The target is an archaeal 16S rRNA aminocarboxypropyltransferase. The site is a patch of loops flanked by helices, offering hydrophobic side chains, lysines and exposed backbone to a 67-residue helical minibinder. All structures and binding outcomes here are computer predictions, not measurements.

Target sequence: MENNPRLTVYHADQCAPKKCTGLKLKRFGFARIVKKIKFLPKRAIVLNPFSKIAFSASDRNRIQDFGLVALDCSWDKVQNVILKHVKGTSRCLPILIAGNPVNYGKTTKLTTVEALSAGLYISGFKEKAKTILSVFSWGHNFFDLNYELLERYCLAKNSTEIIQIQESISKDK

Starting binder: QEGATFLFNLRMYLSKGEPTADEAIKMLNQFIEFNGLSKKETKKFKKKVKQYLIDNGKDKYLEKVDQ

Here is the predicted structure of the unmutated complex.
């Protein structure tokens, strides 16, 4: 679908307990939950903070055709076997600020829905990005905190331009 | 170009004091392991993280990067 890319949340029982924003997305029909690596869409883009490759709008066509995946586990407990399986399709989100009430204002603690929303927004699926966060009472905080960054990131054509935006943030202090 | 976003995110986290030096080193080790970095690549990324620790007054943690 042109503006309705498929969303998948990988949730392994052995990954750390997390706020279950992925389960709420499943309940509202916005995402499916996958517990085994063999059921992950093989060609989908996977959001992964340890990827060498920055997420950008250049990923739009793959997301539209094959979907977007979030890993619903803590970064310190993700199994290397799972990560090796998704290495070629992994992308690292640029810096963003958490709007969820537990980690409000922190740059390292996005919820699963915030990560998926960021990926959708940056790759040009802004309406879907807003829709999936709208079912959370705090969802507007993410956009309020990140409006300027998300607008700059979504105008970037590729990973190089994402990196340039991040460089400019560092220089501004 | 490869890993630039990871490094910038880590540098920003350190400058804001969000991760401890120990946490930042753990993130680097996970990045190394996930990507299966060569010895040469590992040295390159470790050198950059050491500089970030110095820039943020965390000099006492430099040896932990090399463990």
């Amino acid at each position: 679908m042109e503006n309705n890319p498929r969303l998948t949340v990988y949730h392994a029982d052995q990954c750390a307990p997390k706020k279950c924003t992925g389960l709420k997305l499943k309940r509202f029909g916005f995402a499916r939950i996958v517990k085994k690596i063999k059921f992950l869409p093989k060609r989908a883009i996977v959001l992964n903070p340890f990827s060498k490759i920055a997420f950008s709008a250049s990923d739009r066509n793959r997301i539209q055709d094959f979907g977007l995946v979030a890993l619903d586990c803590s970064w310190d407990k993700v199994q290397n076997v799972i990560l090796k399986h998704v290495k070629g399709t992994s992308r690292c989100l640029p810096i963003l600020i958490a709007g969820n009430p537990v980690n409000y204002g922190k740059t390292t603690k996005l919820t699963t829905v915030e990560a998926l929303s960021a990926g959708l927004y940056i790759s040009g699926f802004k309406e879907k990005a807003k829709t999936i966060l709208s079912v959370f009472s705090w969802g507007h905080n993410f956009f309020d905190l990140n409006y300027e960054l998300l607008e700059r990131y979504c105008l970037a054509k590729n990973s190089t331009e994402i990196i340039q935006i991040q460089e400019s943030i560092s220089k501004d202090k | 170009q490869e890993g630039a976003t990871f490094l910038f995110n880590l540098r920003m986290y350190l400058s804001k004091g969000e991760p401890t030096a120990d946490e930042a080193i753990k993130m680097l080790n996970q990045f190394i392991e996930f990507n299966g970095l060569s010895k040469k690549e590992t040295k390159k990324f470790k050198k950059k993280v050491k500089q970030y620790l110095i820039d943020n007054g965390k000099d006492k943690y430099l040896e932990k990067v090399d463990q």

Each variant mutates the best design so far, initially the starting binder, and its mutations carry forward only where stated.

## Glu18Ile

Binder loop residue Glu18 rests against target Lys106 and Thr107, hydrogen bonding to the threonine's backbone and side chain. Does Glu18Ile help or hurt predicted binding?

Result: It hurts greatly. No reliable binding pose emerges, probably because isoleucine cannot supply those hydrogen bonds.

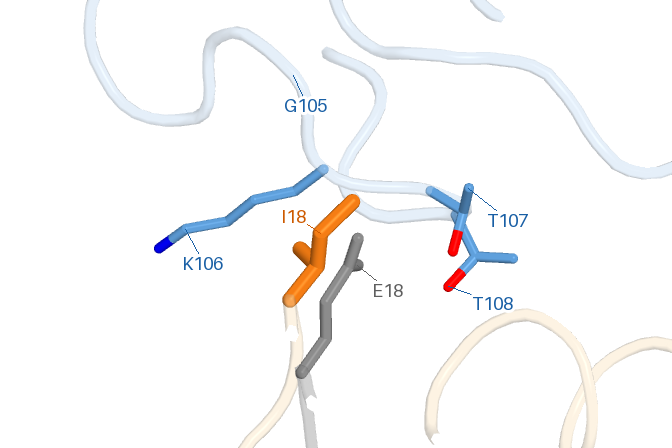
Glu18Ile beside target Lys106 and Thr107, with the old side chain gray, the new one orange and target residues blue. Only one of the repeated predictions is pictured each time, with dashes for its possible hydrogen bonds; only those that persist from model to model count as bonds in the text.

## Glu18Leu + Gln30Gly

Glu18 bonds to target Thr107, while Gln30, in the binder's second helix, touches target Phe50 and bonds to the backbone of Trp75 and Asp76. Is Glu18Leu + Gln30Gly's predicted binding stronger or weaker?

Result: Much weaker. Leu18 finds no stable partner and Gly30 only grazes Phe50. Either loss of hydrogen bonds could be responsible.

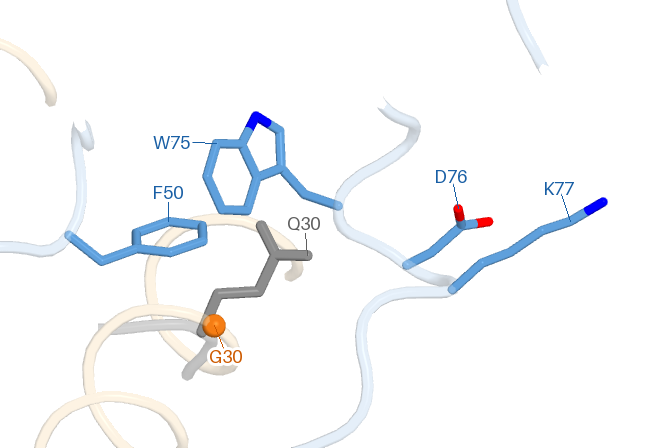
Gln30Gly beside target Phe50, Trp75 and Asp76.

## Gln1Asp + Phe6Met

Terminal Gln1 hydrogen bonds to target Thr160, and first-helix Phe6 lies against target Phe50. Is predicted binding up, down or flat after Gln1Asp + Phe6Met?

Result: Far down. Neither replacement holds a contact, and the binder shifts, losing Gly3's backbone bond to target Lys52. Losing the aromatic pairing may contribute.

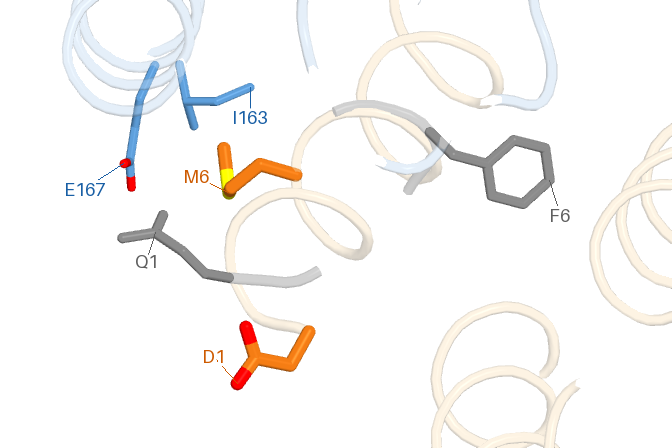
Gln1Asp + Phe6Met with target Ile163 and Glu167, the old binder overlaid on the new pose.

## Gly3Gln + Tyr13Ile

Loop residue Gly3 bonds backbone to backbone with target Lys52, and first-helix Tyr13 meets target Ile95, Thr107 and Thr108. Does Gly3Gln + Tyr13Ile help or hurt modelled binding?

Result: It hurts badly, leaving no dependable pose. Glycine's flexibility, tyrosine's broad ring or both may be needed.

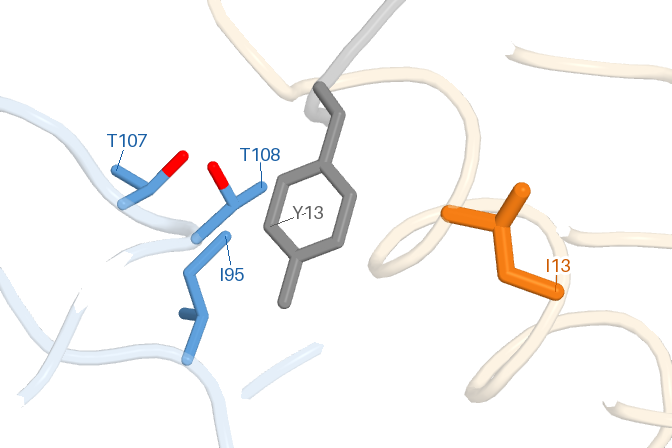
Tyr13Ile overlaid on the earlier pose, with target Ile95, Thr107 and Thr108.

## Ala4Met + Arg11Ser

In the first helix, Ala4 touches target Ile163 and Arg11 hydrogen bonds to target Ser170. Is binding predicted to be stronger or weaker with Ala4Met + Arg11Ser?

Result: Far weaker. Met4 still touches Ile163, but Ser11 loses contact, and binder Asn9 loses its bonds to the backbone of target Leu93 and Ile95. Methionine's bulk or serine's short reach may unsettle the helix.

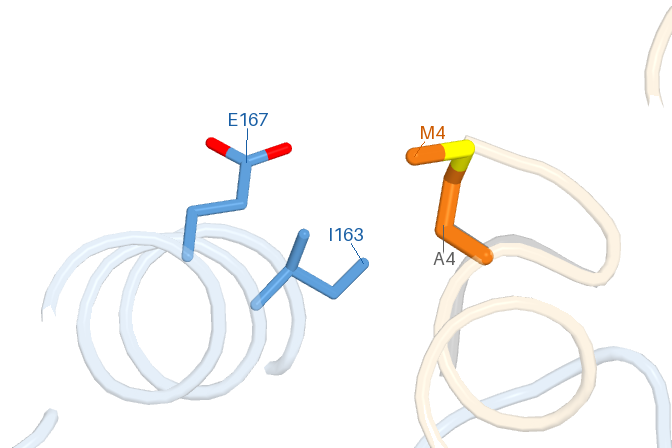
Ala4Met beside target Ile163 and Glu167.

## Gln1Arg + Glu18Ile

Gln1 and Glu18 hydrogen bond to target Thr160 and Thr107, respectively. Is computed binding up, down or flat after Gln1Arg + Glu18Ile?

Result: Sharply down, with no trustworthy pose. Glu18Ile does this alone, so Arg1 evidently offers no rescue.

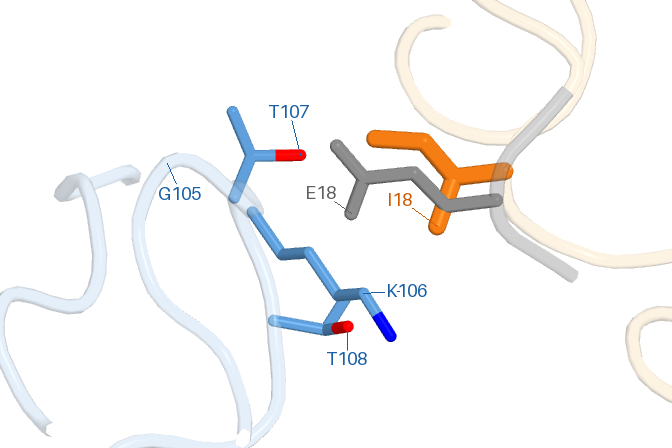
Glu18Ile beside target Gly105 through Thr108.

## Thr5His + Leu37Ala

First-helix Thr5 sits against target Ala54 and Cys92 and bonds to Gln166, while loop residue Leu37 grazes target Lys52. Does Thr5His + Leu37Ala help or hurt predicted binding?

Result: It hurts greatly. His5 adds contact with target Ile163 and bonds to the backbone of Cys92 and Leu93, but binder Gly3, Ala4 and Asn9 all lose contacts. The larger ring may displace its neighbors, though Ala37 could also contribute.

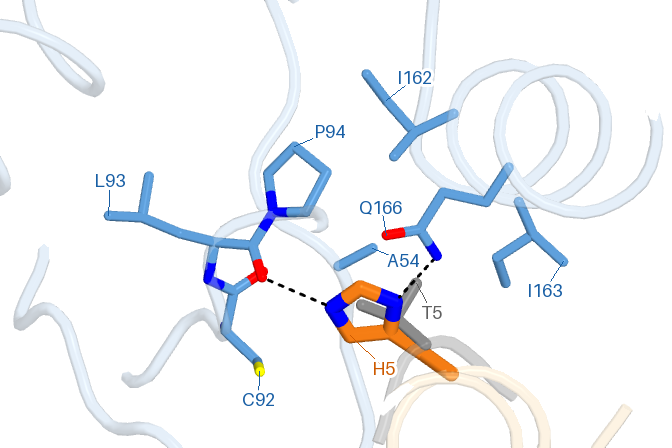
Thr5His among target Ala54, Cys92, Leu93 and Gln166.

## Glu23Asp + Gln30Lys

In the second helix, Glu23 brushes target Trp75, and Gln30 meets target Phe50 and the Trp75 and Asp76 backbone. Does Glu23Asp + Gln30Lys make expected binding stronger or weaker?

Result: Much weaker. Asp23 loses contact, while Lys30 keeps Phe50 and bonds instead to target Val78's backbone. Binder Phe6 and Asn9 also lose contacts, suggesting that the disturbance reaches the first helix.

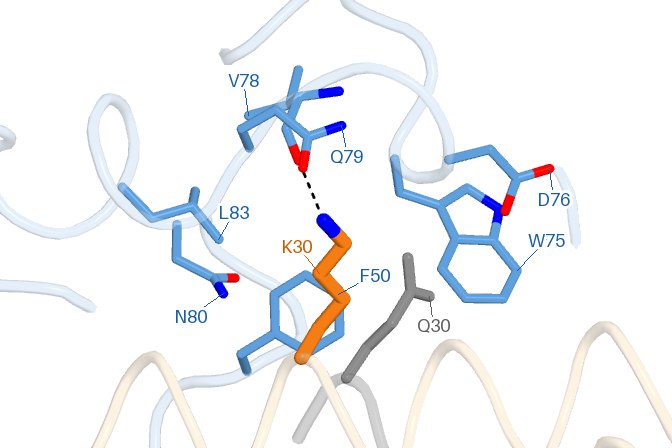
Gln30Lys beside target Phe50, Asp76 and Val78.

## Glu2Lys

Glu2, in the binder's opening loop, forms a salt bridge with target Lys52. Is predicted binding up, down or flat after Glu2Lys?

Result: Far down, and no convincing pose remains. Reversing the charge likely turns attraction into repulsion.

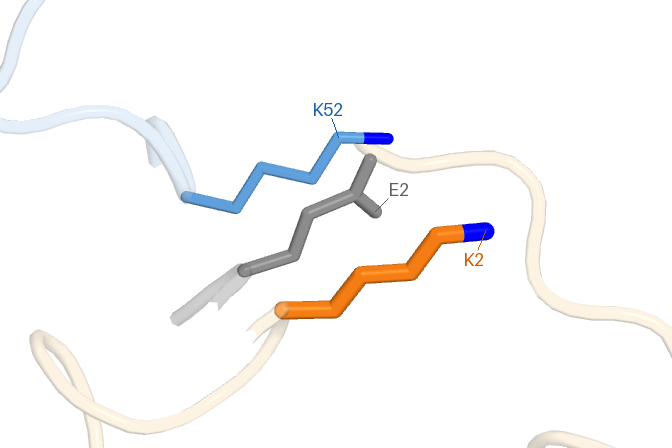
Glu2Lys beside target Lys52.

## Phe31Leu

Second-helix Phe31 presses against target Phe50 and Lys52. Does Phe31Leu help or hurt modelled binding?

Result: It hurts severely, and the pose becomes uncertain. Leucine is also hydrophobic, so the ring's size and flat shape probably matter.

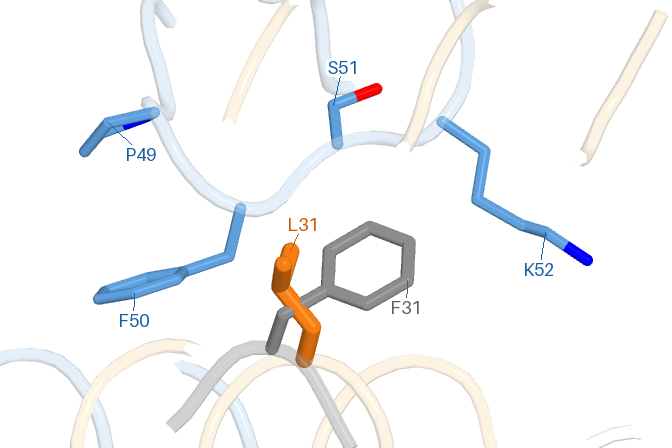
Phe31Leu beside target Phe50 and Lys52.

## Gln30Ile + Glu63Lys

Gln30 touches target Phe50 and bonds to the Trp75 and Asp76 backbone, while fourth-helix Glu63 has no lasting target contact. Is Gln30Ile + Glu63Lys's predicted binding stronger or weaker?

Result: Stronger, and both mutations carry forward. Ile30 nestles against target Phe50, Trp75 and Gln79, and binder Met27 and Phe34 gain hydrophobic contacts, although binder Glu41 loses its salt bridge to target Lys52. Isoleucine plausibly suits this aromatic patch. Lys63 stays out of contact, but neither mutation is tested alone.

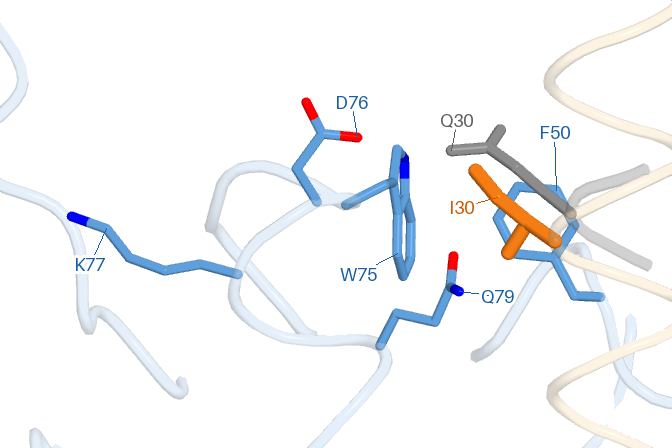
Gln30Ile beside target Phe50, Trp75 and Gln79.

## Glu18Ile + Phe34Tyr

Glu18 now touches target Lys106, and second-helix Phe34 meets target Ser51, Ile82, Val86, Lys87 and Ser90. Is computed binding up, down or flat after Glu18Ile + Phe34Tyr?

Result: Steeply down. Ile18 only skims target Lys109. Tyr34 bonds to target Asn48 and Ser90 and touches Phe50 and Leu83, while binder Asn9 and Glu33 lose hydrogen bonds. Glu18Ile is the likelier cause, given its effect alone.

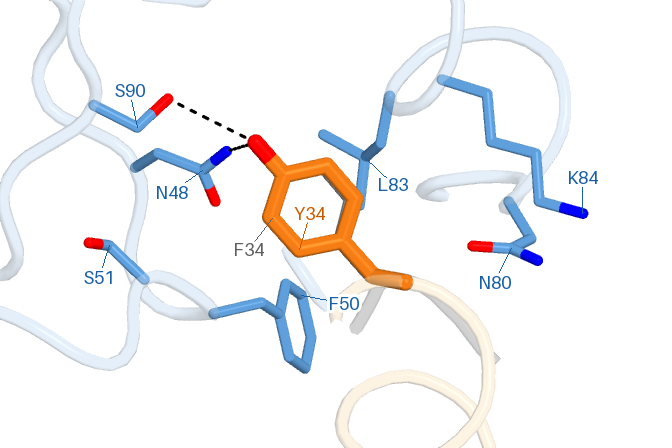
Phe34Tyr among target Asn48, Phe50, Leu83 and Ser90.

## Phe45Tyr

Third-helix Phe45 has no stable target contact. Does Phe45Tyr help or hurt predicted binding?

Result: It hurts greatly. Tyr45 also stays off the target, yet the binder shifts, gaining some contacts but losing Glu2's salt bridge. The added hydroxyl may disturb the binder's own packing.

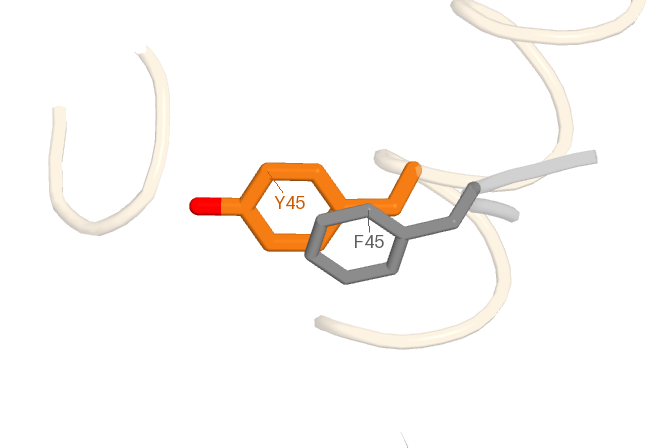
Phe45Tyr, with no target residue near enough to draw.

## Leu37Phe

Leu37, in the loop after the second helix, lightly touches target Lys52. Does Leu37Phe make modelled binding stronger or weaker?

Result: Far weaker. Phe37 holds no contact, and binder Asn9 loses bonds to target Leu93 and Gln166. The local contacts do not explain this.

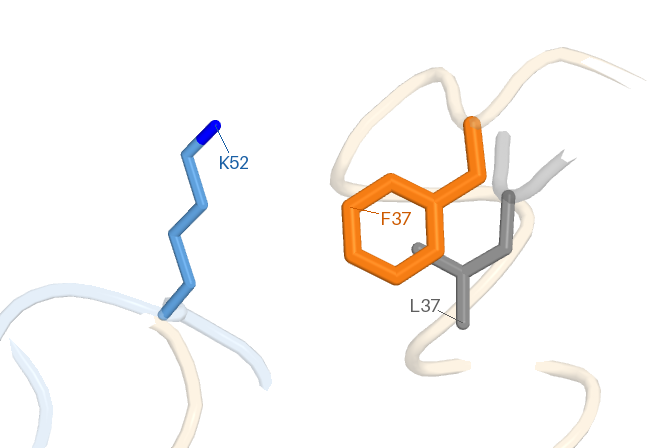
Leu37Phe near target Lys52.

## Leu37Phe + Tyr52Ile

Leu37 grazes target Lys52, while the binder's own Tyr52, in its third helix, makes no lasting target contact. Is predicted binding up, down or flat after Leu37Phe + Tyr52Ile?

Result: Up, and both mutations join the best design so far. Phe37 now rests on target Lys52, while Ile52 stays off the interface. Since Leu37Phe alone fares much worse, Tyr52Ile makes the difference here, perhaps by letting the binder accommodate the new ring.

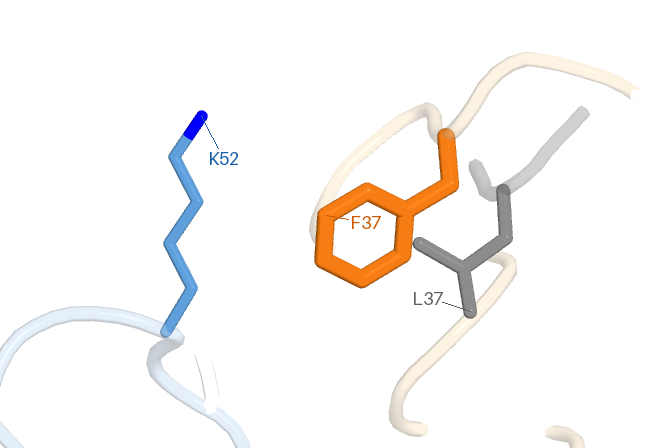
Leu37Phe in the paired variant, beside target Lys52.

## Gly3Trp + Glu33Asn

Gly3 bonds to target Lys52's backbone, and second-helix Glu33 to target Asn80. Does Gly3Trp + Glu33Asn help or hurt expected binding?

Result: It hurts badly. Trp3 leans on Lys52 without the backbone bond, Asn33 scarcely reaches Asn80, and binder Glu2 loses its salt bridge. Tryptophan may distort the opening loop, though the shorter Asn33 could share the blame.

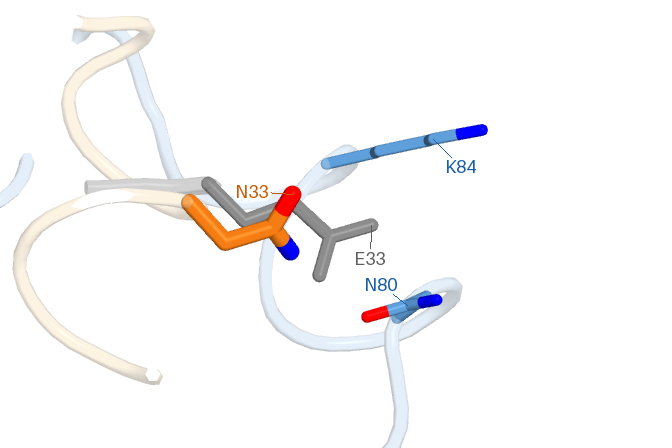
Glu33Asn beside target Asn80 and Lys84.

## Pro19Ile

Pro19 follows Glu18 in the loop and has no stable target contact. Is Pro19Ile's predicted binding stronger or weaker?

Result: Stronger, and the mutation is kept. Ile19 only brushes target Thr108, but binder Glu18 regains its hydrogen bonds to target Thr107, which binder Lys16 also touches again. Binder Ile30 loses target Trp75. Removing proline's backbone constraint may let the loop settle better.

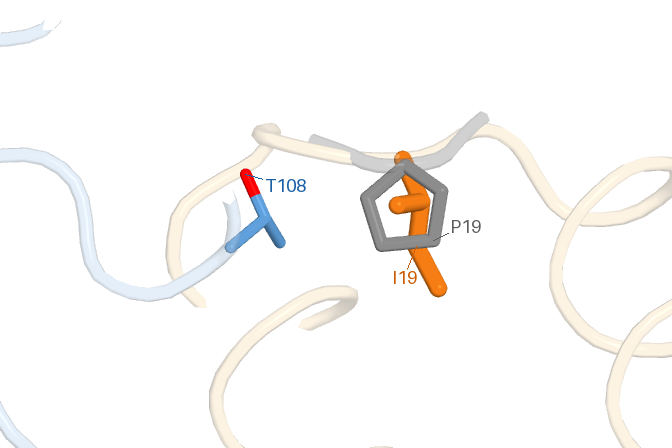
Pro19Ile beside target Thr108.

## What does this target want from a binder?

The best design overall carries Pro19Ile + Gln30Ile + Leu37Phe + Tyr52Ile + Glu63Lys and is predicted to bind far better than the start.

Final binder: QEGATFLFNLRMYLSKGEITADEAIKMLNIFIEFNGFSKKETKKFKKKVKQILIDNGKDKYLKKVDQ

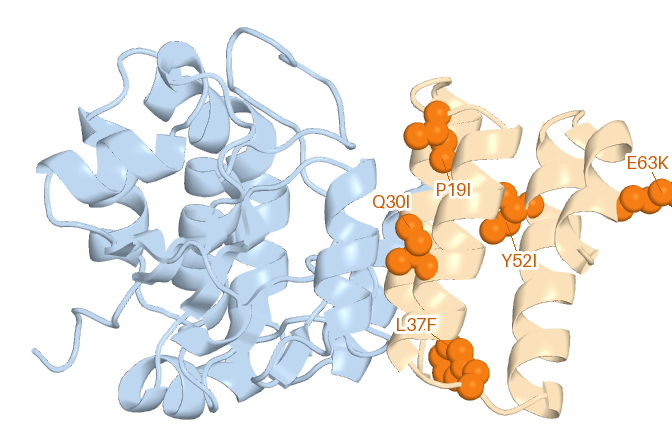
The final complex, with the target pale blue, the binder pale orange and the mutated side chains as orange spheres.

The predictions favor a binder that surrounds target Lys52 with acidic Glu2, backbone bonds from Gly3 and Asn35, and aromatic Phe31, joined by Phe37 when Ile52 accompanies it. Around target Phe50 they favor hydrophobic Phe6, Met27, Ile30 and Phe31, with Phe34 covering the adjacent surface.

Along the binder's first helix, the favored design keeps small Ala4 and Thr5, aromatic Tyr13, and Asn9 bonding to the backbone of target Leu93 and Ile95. In the following loop it pairs Glu18, which bonds to target Thr107 and Thr108, with isoleucine at position 19.

The predictions disfavor lysine at binder position 2, hydrophobic residues at 18, leucine at 31 and tyrosine at 45. Extra bulk at positions 3 to 5 also looks unfavorable, although that evidence comes only from paired mutations.